# Substitutions in a minibinder against a putative pre-16S rRNA nuclease

The target is a bacterial putative pre-16S rRNA nuclease.

Target sequence: MKILAIDPGKKRIGLAASDALHLTTRLLPVLEVSGLSESLRELAKLIATEEFQKVVIGLPLNMDGTEGEPARAAKAMAERLRRELAAKKISCEVELWDERLTSFEAEQRTRQQGVAKAKAKAFLDSVAAEVLLEDYLASHPQESE

Starting binder sequence: SERRELLRRILRYMEEEAEQLREIIRAHREAGDDEGLRIVLSIKARILERIVRRFRRALRRAQ

None of these binders has been made or tested; all structures and outcomes are computed predictions.

## Trial 1: Gly36→Asn

Gly36, in the binder's second helix, only grazes target Leu124. In what direction, if any, does Gly36→Asn move predicted binding?

Prediction: Sharply downward, so the starting design remains the baseline, the design to beat. The variant cannot be placed reliably on the target, leaving no contacts to explain why asparagine fares poorly in this sequence.

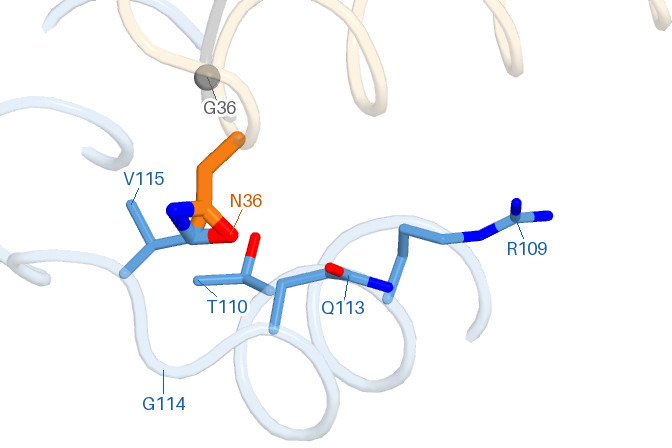
Binder Gly36→Asn near target Arg109, Thr110 and Gln113, with the old residue gray, the new one orange and the target's residues blue. Each close-up shows one of several predicted models, with close polar atoms joined by dashes; the text goes by what most predictions agree on, which may be fewer bonds.

## Trial 2: Glu16→Arg

Glu16, in the binder's first helix, brushes target Arg26. Could Glu16→Arg give a tighter modelled hold?

Prediction: No, a far looser hold, and the baseline stands. No dependable binding arrangement emerges. Turning a negative side chain positive beside target Arg26 may replace attraction with repulsion.

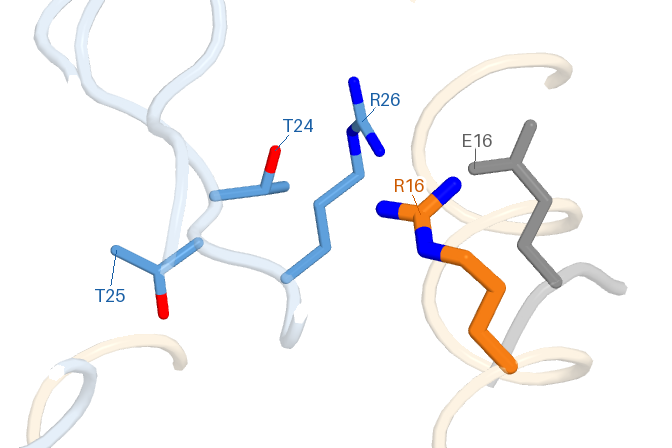
Binder Glu16→Arg with target Thr24, Thr25 and Arg26.

## Trial 3: Gln20→Leu

Binder Gln20, in helix 1, rests against target Leu27 and hydrogen-bonds to its backbone. Is Gln20→Leu expected to bind better or worse than the baseline?

Prediction: Worse; binding drops, and glutamine stays. Leucine touches target Leu27, Leu28 and Pro29, but its side chain cannot hydrogen-bond. Binder Glu17 picks up a bond to the Leu27 backbone, while contacts with target Leu21, Thr24 and Val127 are lost elsewhere. The rearrangement seems to cost more than it returns.

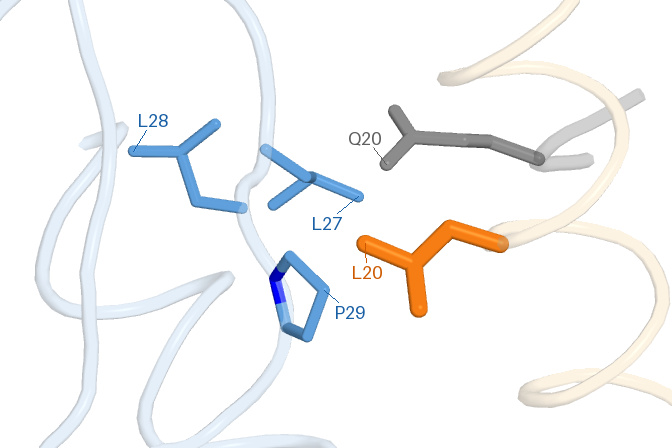
Binder Gln20→Leu with target Leu27, Leu28 and Pro29.

## Trial 4: Glu30→Arg

Binder Glu30, in helix 1, has no lasting contact with the target. Does Glu30→Arg leave predicted binding unchanged?

Prediction: No, binding falls steeply, and the baseline is kept. The variant has no well-defined placement. Direct contacts do not explain this, though a positive charge may be unwelcome near target Lys119.

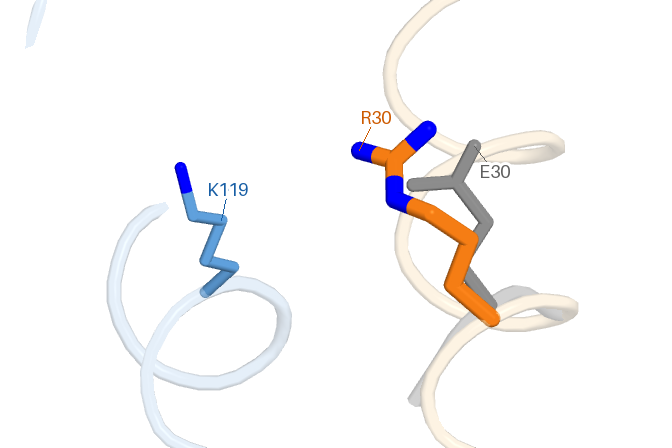
Binder Glu30→Arg with target Lys119.

## Trial 5: Phe55→Leu

Binder Phe55, in helix 2, lies against target Leu23 and Thr24. Which way, if at all, does Phe55→Leu move computed binding?

Prediction: Far downward, so phenylalanine stays. Leucine keeps target Leu23 but loses Thr24, and the binder shifts, giving up contacts with target Leu21 and Val127 while gaining others. The broad ring probably seats the helix on this target loop better than a smaller, branched side chain can.

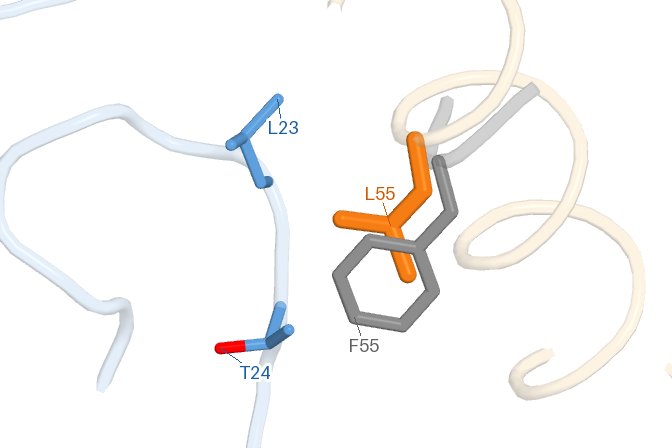
Binder Phe55→Leu with target Leu23 and Thr24.

## Trial 6: Ile43→Thr

Binder Ile43, in helix 2, presses against target Val127. Could Ile43→Thr tighten the predicted hold?

Prediction: No, the hold is much looser, and isoleucine is retained. Threonine touches target Phe104 and Val127, but among other changes binder Arg50 loses its salt bridge to target Asp135. A polar hydroxyl is likely a poor match for this hydrophobic patch.

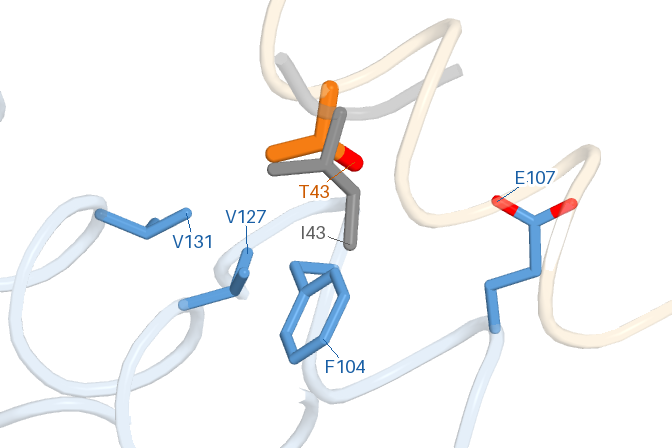
Binder Ile43→Thr with target Phe104, Glu107, Val127 and Val131.

## Trial 7: Arg54→Tyr

Binder Arg54, in helix 2, hydrogen-bonds to the backbone of target His22 and Leu23, leans on Leu23 and forms a salt bridge with Glu134. Does Arg54→Tyr make modelled binding better or worse?

Prediction: Far worse, and the baseline stands. No convincing complex emerges. Tyrosine can donate a hydrogen bond, but it has no positive charge and probably cannot link the target's loop backbone to Glu134 as arginine does.

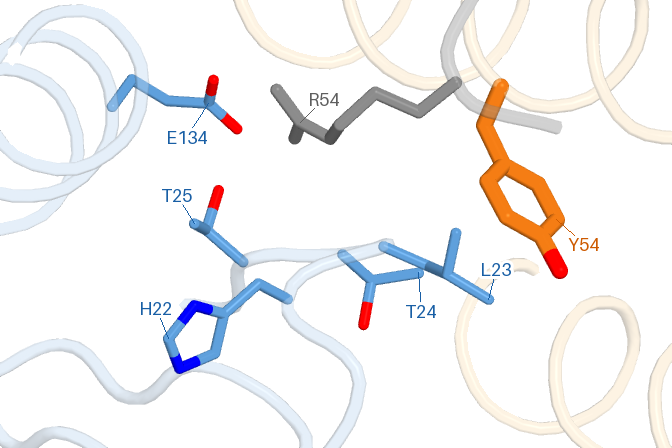
Binder Arg54→Tyr, overlaid on the baseline pose, with target His22, Leu23 and Glu134.

## Trial 8: Glu35→Trp

Binder Glu35, early in helix 2, makes no consistent target contact. Is predicted binding unchanged by Glu35→Trp?

Prediction: No, it drops greatly, so glutamate stays. The variant's position is uncertain, and contacts offer no explanation. Losing a negative charge in the neighbourhood of target Arg111 is one possibility.

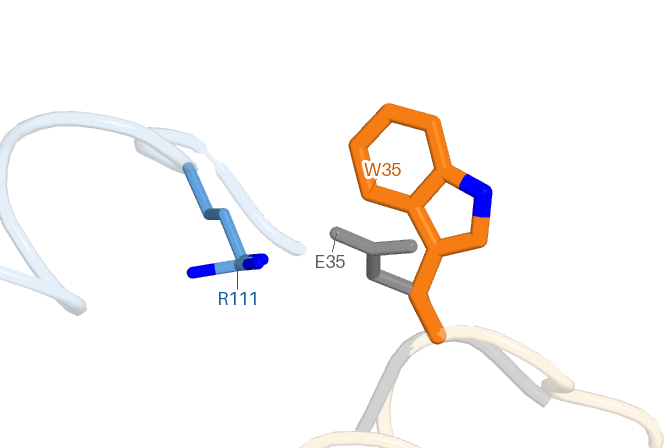
Binder Glu35→Trp, overlaid on the baseline pose, with target Arg111.

## Trial 9: Arg38→Met

Binder Arg38, in helix 2, also lacks a regular partner on the target. In what direction, if any, does Arg38→Met move expected binding?

Prediction: Steeply downward, and the substitution is dropped. The variant finds no clear seat on the target. Contacts do not account for this; arginine may support the binder's own helix through nearby acidic residues.

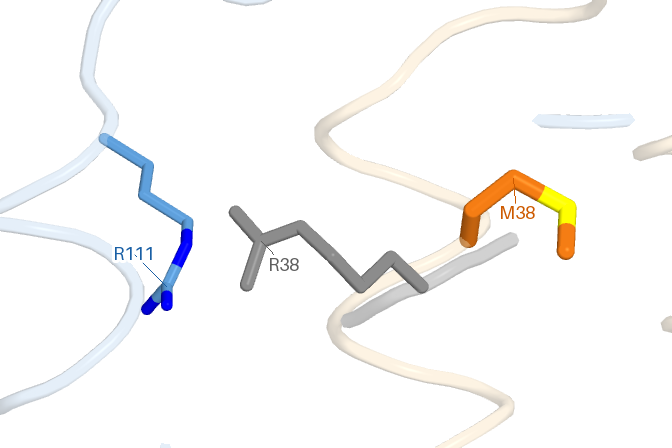
Binder Arg38→Met, overlaid on the baseline pose, with target Arg111.

## Trial 10: Ile47→Val

Binder Ile47, midway along helix 2, nestles against target Glu130, Val131 and Glu134. Could Ile47→Val give a tighter computed hold?

Prediction: No, a far looser one, so isoleucine stays. No reliable complex is found. Valine is only one carbon smaller, which suggests that filling this space against the target helix matters.

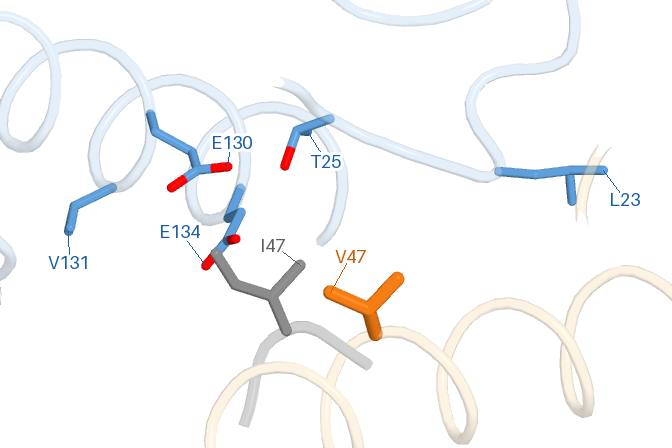
Binder Ile47→Val with target Glu130, Val131 and Glu134.

## Trial 11: Arg54→Phe

Binder Arg54 connects the backbone of target His22 and Leu23 with target Glu134. Is Arg54→Phe predicted to bind better or worse than the baseline?

Prediction: Much worse, and arginine is kept. As with tyrosine, the binder cannot be placed with confidence. Phenylalanine offers neither charge nor side-chain hydrogen bonds, so aromatic bulk appears unable to replace arginine's polar interactions.

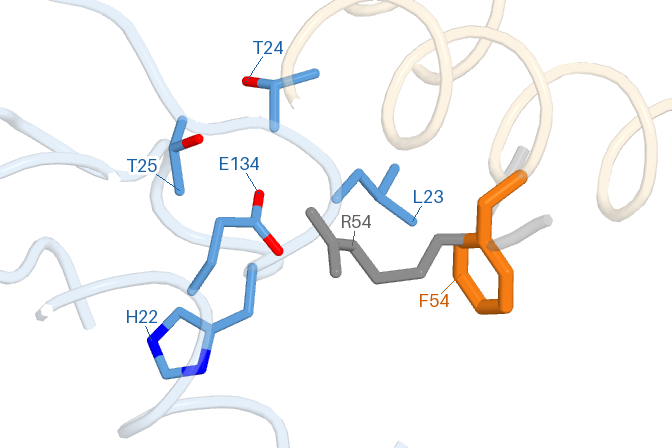
Binder Arg54→Phe, overlaid on the baseline pose, with target His22, Leu23 and Glu134.

## Trial 12: Glu35→Asn and Ile43→Val

In the binder's helix 2, Glu35 has no persistent target contact, while Ile43 meets target Val127. Do Glu35→Asn and Ile43→Val together leave modelled binding unchanged?

Prediction: No, it falls a long way, and neither is kept. The bound arrangement is unresolved. The lost charge, the smaller hydrophobic side chain or both could be responsible.

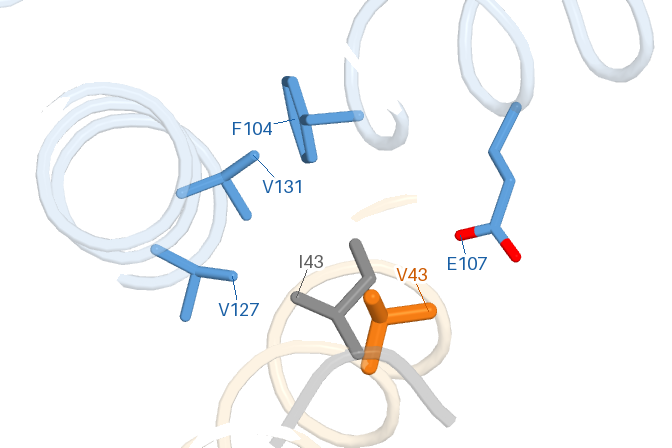
Binder Ile43→Val, overlaid on the baseline pose, with target Phe104, Val127 and Val131.

## Trial 13: His28→Phe

Binder His28, late in helix 1, sits against target Ala120. Which way, if at all, does His28→Phe move predicted binding?

Prediction: Upward, and this variant becomes the baseline. Phenylalanine keeps target Ala120 and adds Leu124, although binder Val40 loses touch with target Val127. A larger, nonpolar ring probably suits this hydrophobic helix face better than histidine's polar one.

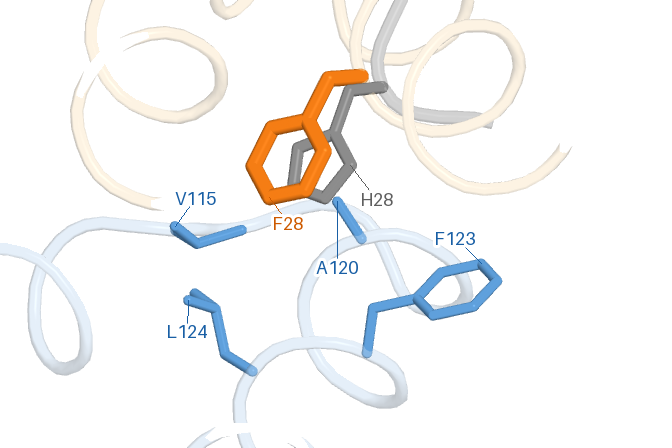
Binder His28→Phe with target Ala120, Phe123 and Leu124.

## Trial 14: Arg9→Lys and Glu35→Phe

In this baseline, binder Arg9 in helix 1 touches target Leu21, and binder Glu35 now rests against target Arg111. Could Arg9→Lys with Glu35→Phe tighten the expected hold?

Prediction: No, it loosens greatly, and both are discarded. Lysine makes no lasting target contact, and phenylalanine only skims Arg111. Both positions lose packing, so the blame cannot be assigned to either alone.

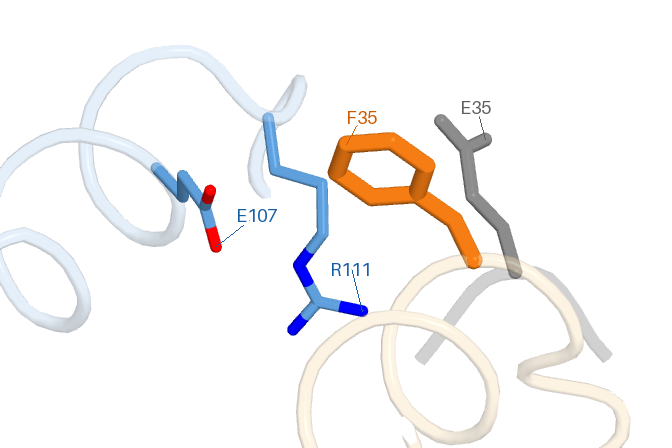
Binder Glu35→Phe with target Glu107 and Arg111.

## Trial 15: Arg9→Met and Gly36→Asn

Binder Arg9 lies against target Leu21, and binder Gly36 now just reaches target Arg111. With Arg9→Met and Gly36→Asn together, is computed binding better or worse?

Prediction: Better; binding improves, and both join the baseline. Methionine contacts target Asp19, Leu21 and Leu23, and its flexible, nonpolar chain plausibly suits the leucines. Asparagine lightly touches target Thr110 through Gln113, plus Leu124. Gly36→Asn alone fares badly in the starting design, but that lacks Phe28, and Arg9→Met is not tried alone, so the credit goes to the pair.

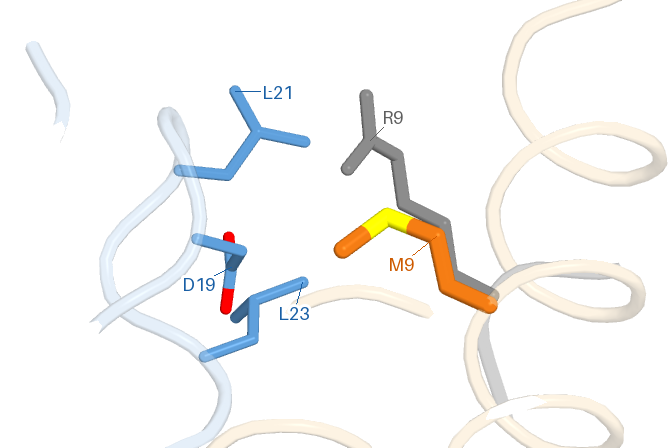
Binder Arg9→Met with target Asp19, Leu21 and Leu23.

## Trial 16: Glu35→Gly

Binder Glu35 is once again without a steady target partner. Does Glu35→Gly leave predicted binding unchanged?

Prediction: No, binding goes far down, and glutamate stays. The variant has no trustworthy placement. Glycine may loosen the start of helix 2, but every replacement here, alone or paired, removes the negative charge, which may be the shared problem.

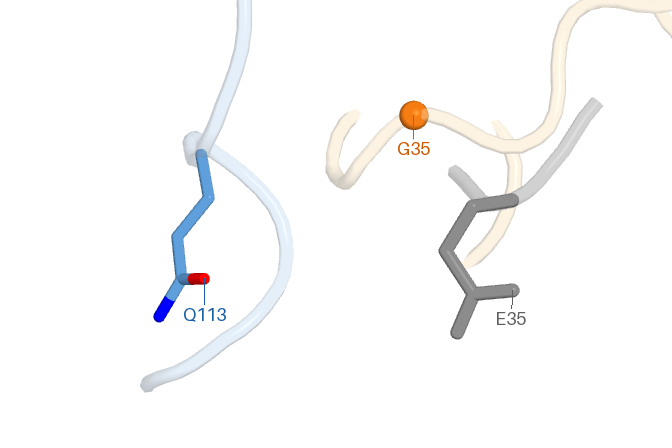
Binder Glu35→Gly, overlaid on the baseline pose, with target Gln113.

## Trial 17: Ala27→Tyr

Binder Ala27, in helix 1, fits against target Lys119 and Phe123. In what direction, if any, does Ala27→Tyr move modelled binding?

Prediction: Downward, so alanine remains. Tyrosine touches the same residues, while binder Glu23 loses its contact with target Phe123. The large ring may crowd a spot that a methyl group already fills.

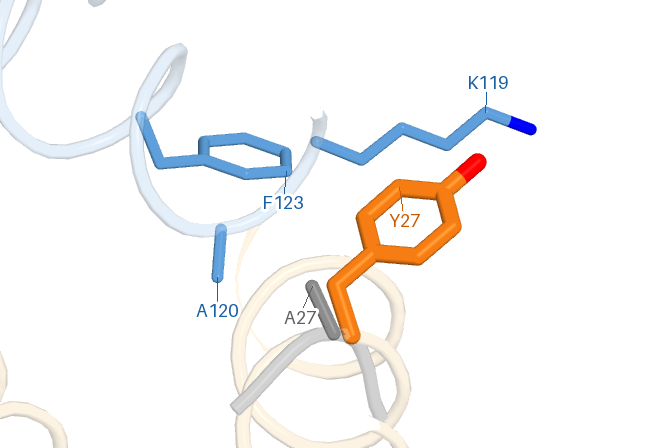
Binder Ala27→Tyr with target Lys119, Ala120 and Phe123.

## Trial 18: Ile51→Thr

Binder Ile51, in helix 2, rests on target Thr24. Could Ile51→Thr give a tighter predicted hold?

Prediction: Yes, a tighter hold, and threonine enters the baseline. It only brushes target Leu23, Thr24 and Glu134. Binder Phe28 gains contact with target Phe123, while binder Arg54 loses its hydrogen bond to target His22. The contacts give no clear cause, though a smaller, polar residue may let the binder settle better on this partly polar surface.

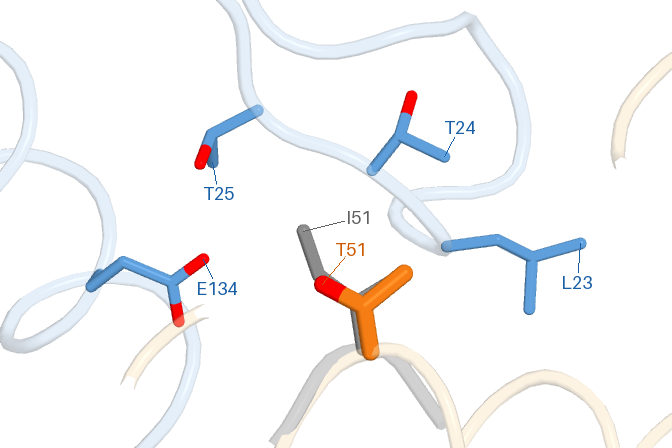
Binder Ile51→Thr with target Leu23, Thr24, Thr25 and Glu134.

## Trial 19: Asp33→Glu

Binder Asp33, in the loop between the helices, has no stable target contact in this baseline. Is Asp33→Glu expected to bind better or worse?

Prediction: Far worse, and aspartate is kept. No dependable complex emerges, and contacts do not explain why. Since the charge is the same, the shorter side chain may help shape the binder's turn.

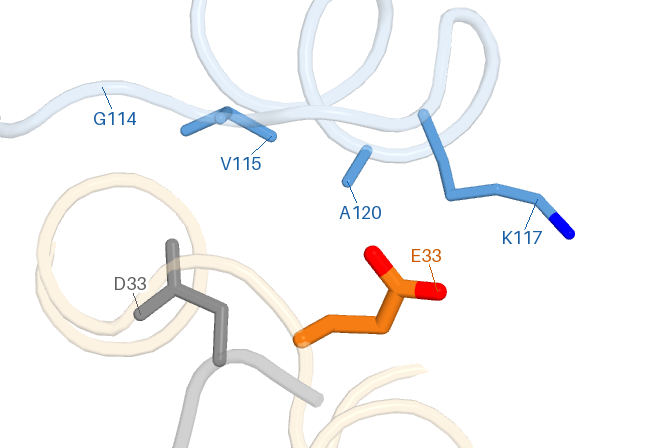
Binder Asp33→Glu, overlaid on the baseline pose, with target Val115, Lys117 and Ala120.

## The resulting design

The best design overall comes from trial 18 and carries Arg9→Met, His28→Phe, Gly36→Asn and Ile51→Thr. It is predicted to bind far better than the starting design, with a confidently modelled interface.

Final binder sequence: SERRELLRMILRYMEEEAEQLREIIRAFREAGDDENLRIVLSIKARILERTVRRFRRALRRAQ

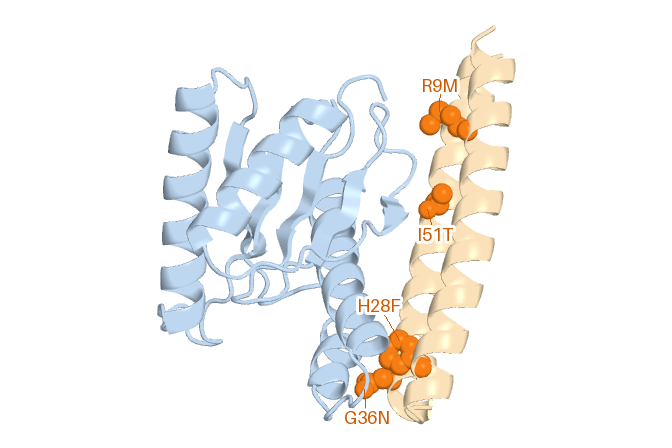
The whole final complex, with the target pale blue, the binder pale orange and the side chains that differ from the start as orange spheres.

## What this target wants from a binder

Along the binder's first helix, the predictions favor nonpolar side chains matched to the available space. Binder Phe28 covers target Ala120, Phe123 and Leu124, with binder Ile24 and a small Ala27 also meeting Phe123. Binder Met9, favored together with Asn36, reaches target Leu21 and Leu23. Between these patches, glutamine is preferred to leucine at binder position 20, beside target Leu27.

Along the second helix, they favor full-sized hydrophobic residues at binder Ile43 and Ile47, against target Phe104 and the helix running from Val127 to Glu134, and an aromatic binder Phe55 on target Leu23 and Thr24. Positive side chains border this packing: binder Lys44 pairs with target Glu130, and binder Arg50 and Arg54 with target Glu134. Arg54 also hydrogen-bonds to the target's loop backbone. At binder position 51, the smaller, polar threonine is preferred to isoleucine.

The predictions disfavor aromatic replacements for binder Arg54, tyrosine at position 27, and smaller side chains at 43, 47 or 55. They also argue against reversing the charge of binder Glu16 or Glu30, and against assuming that Asp33, Glu35 and Arg38 are free to change because they make little contact with the target.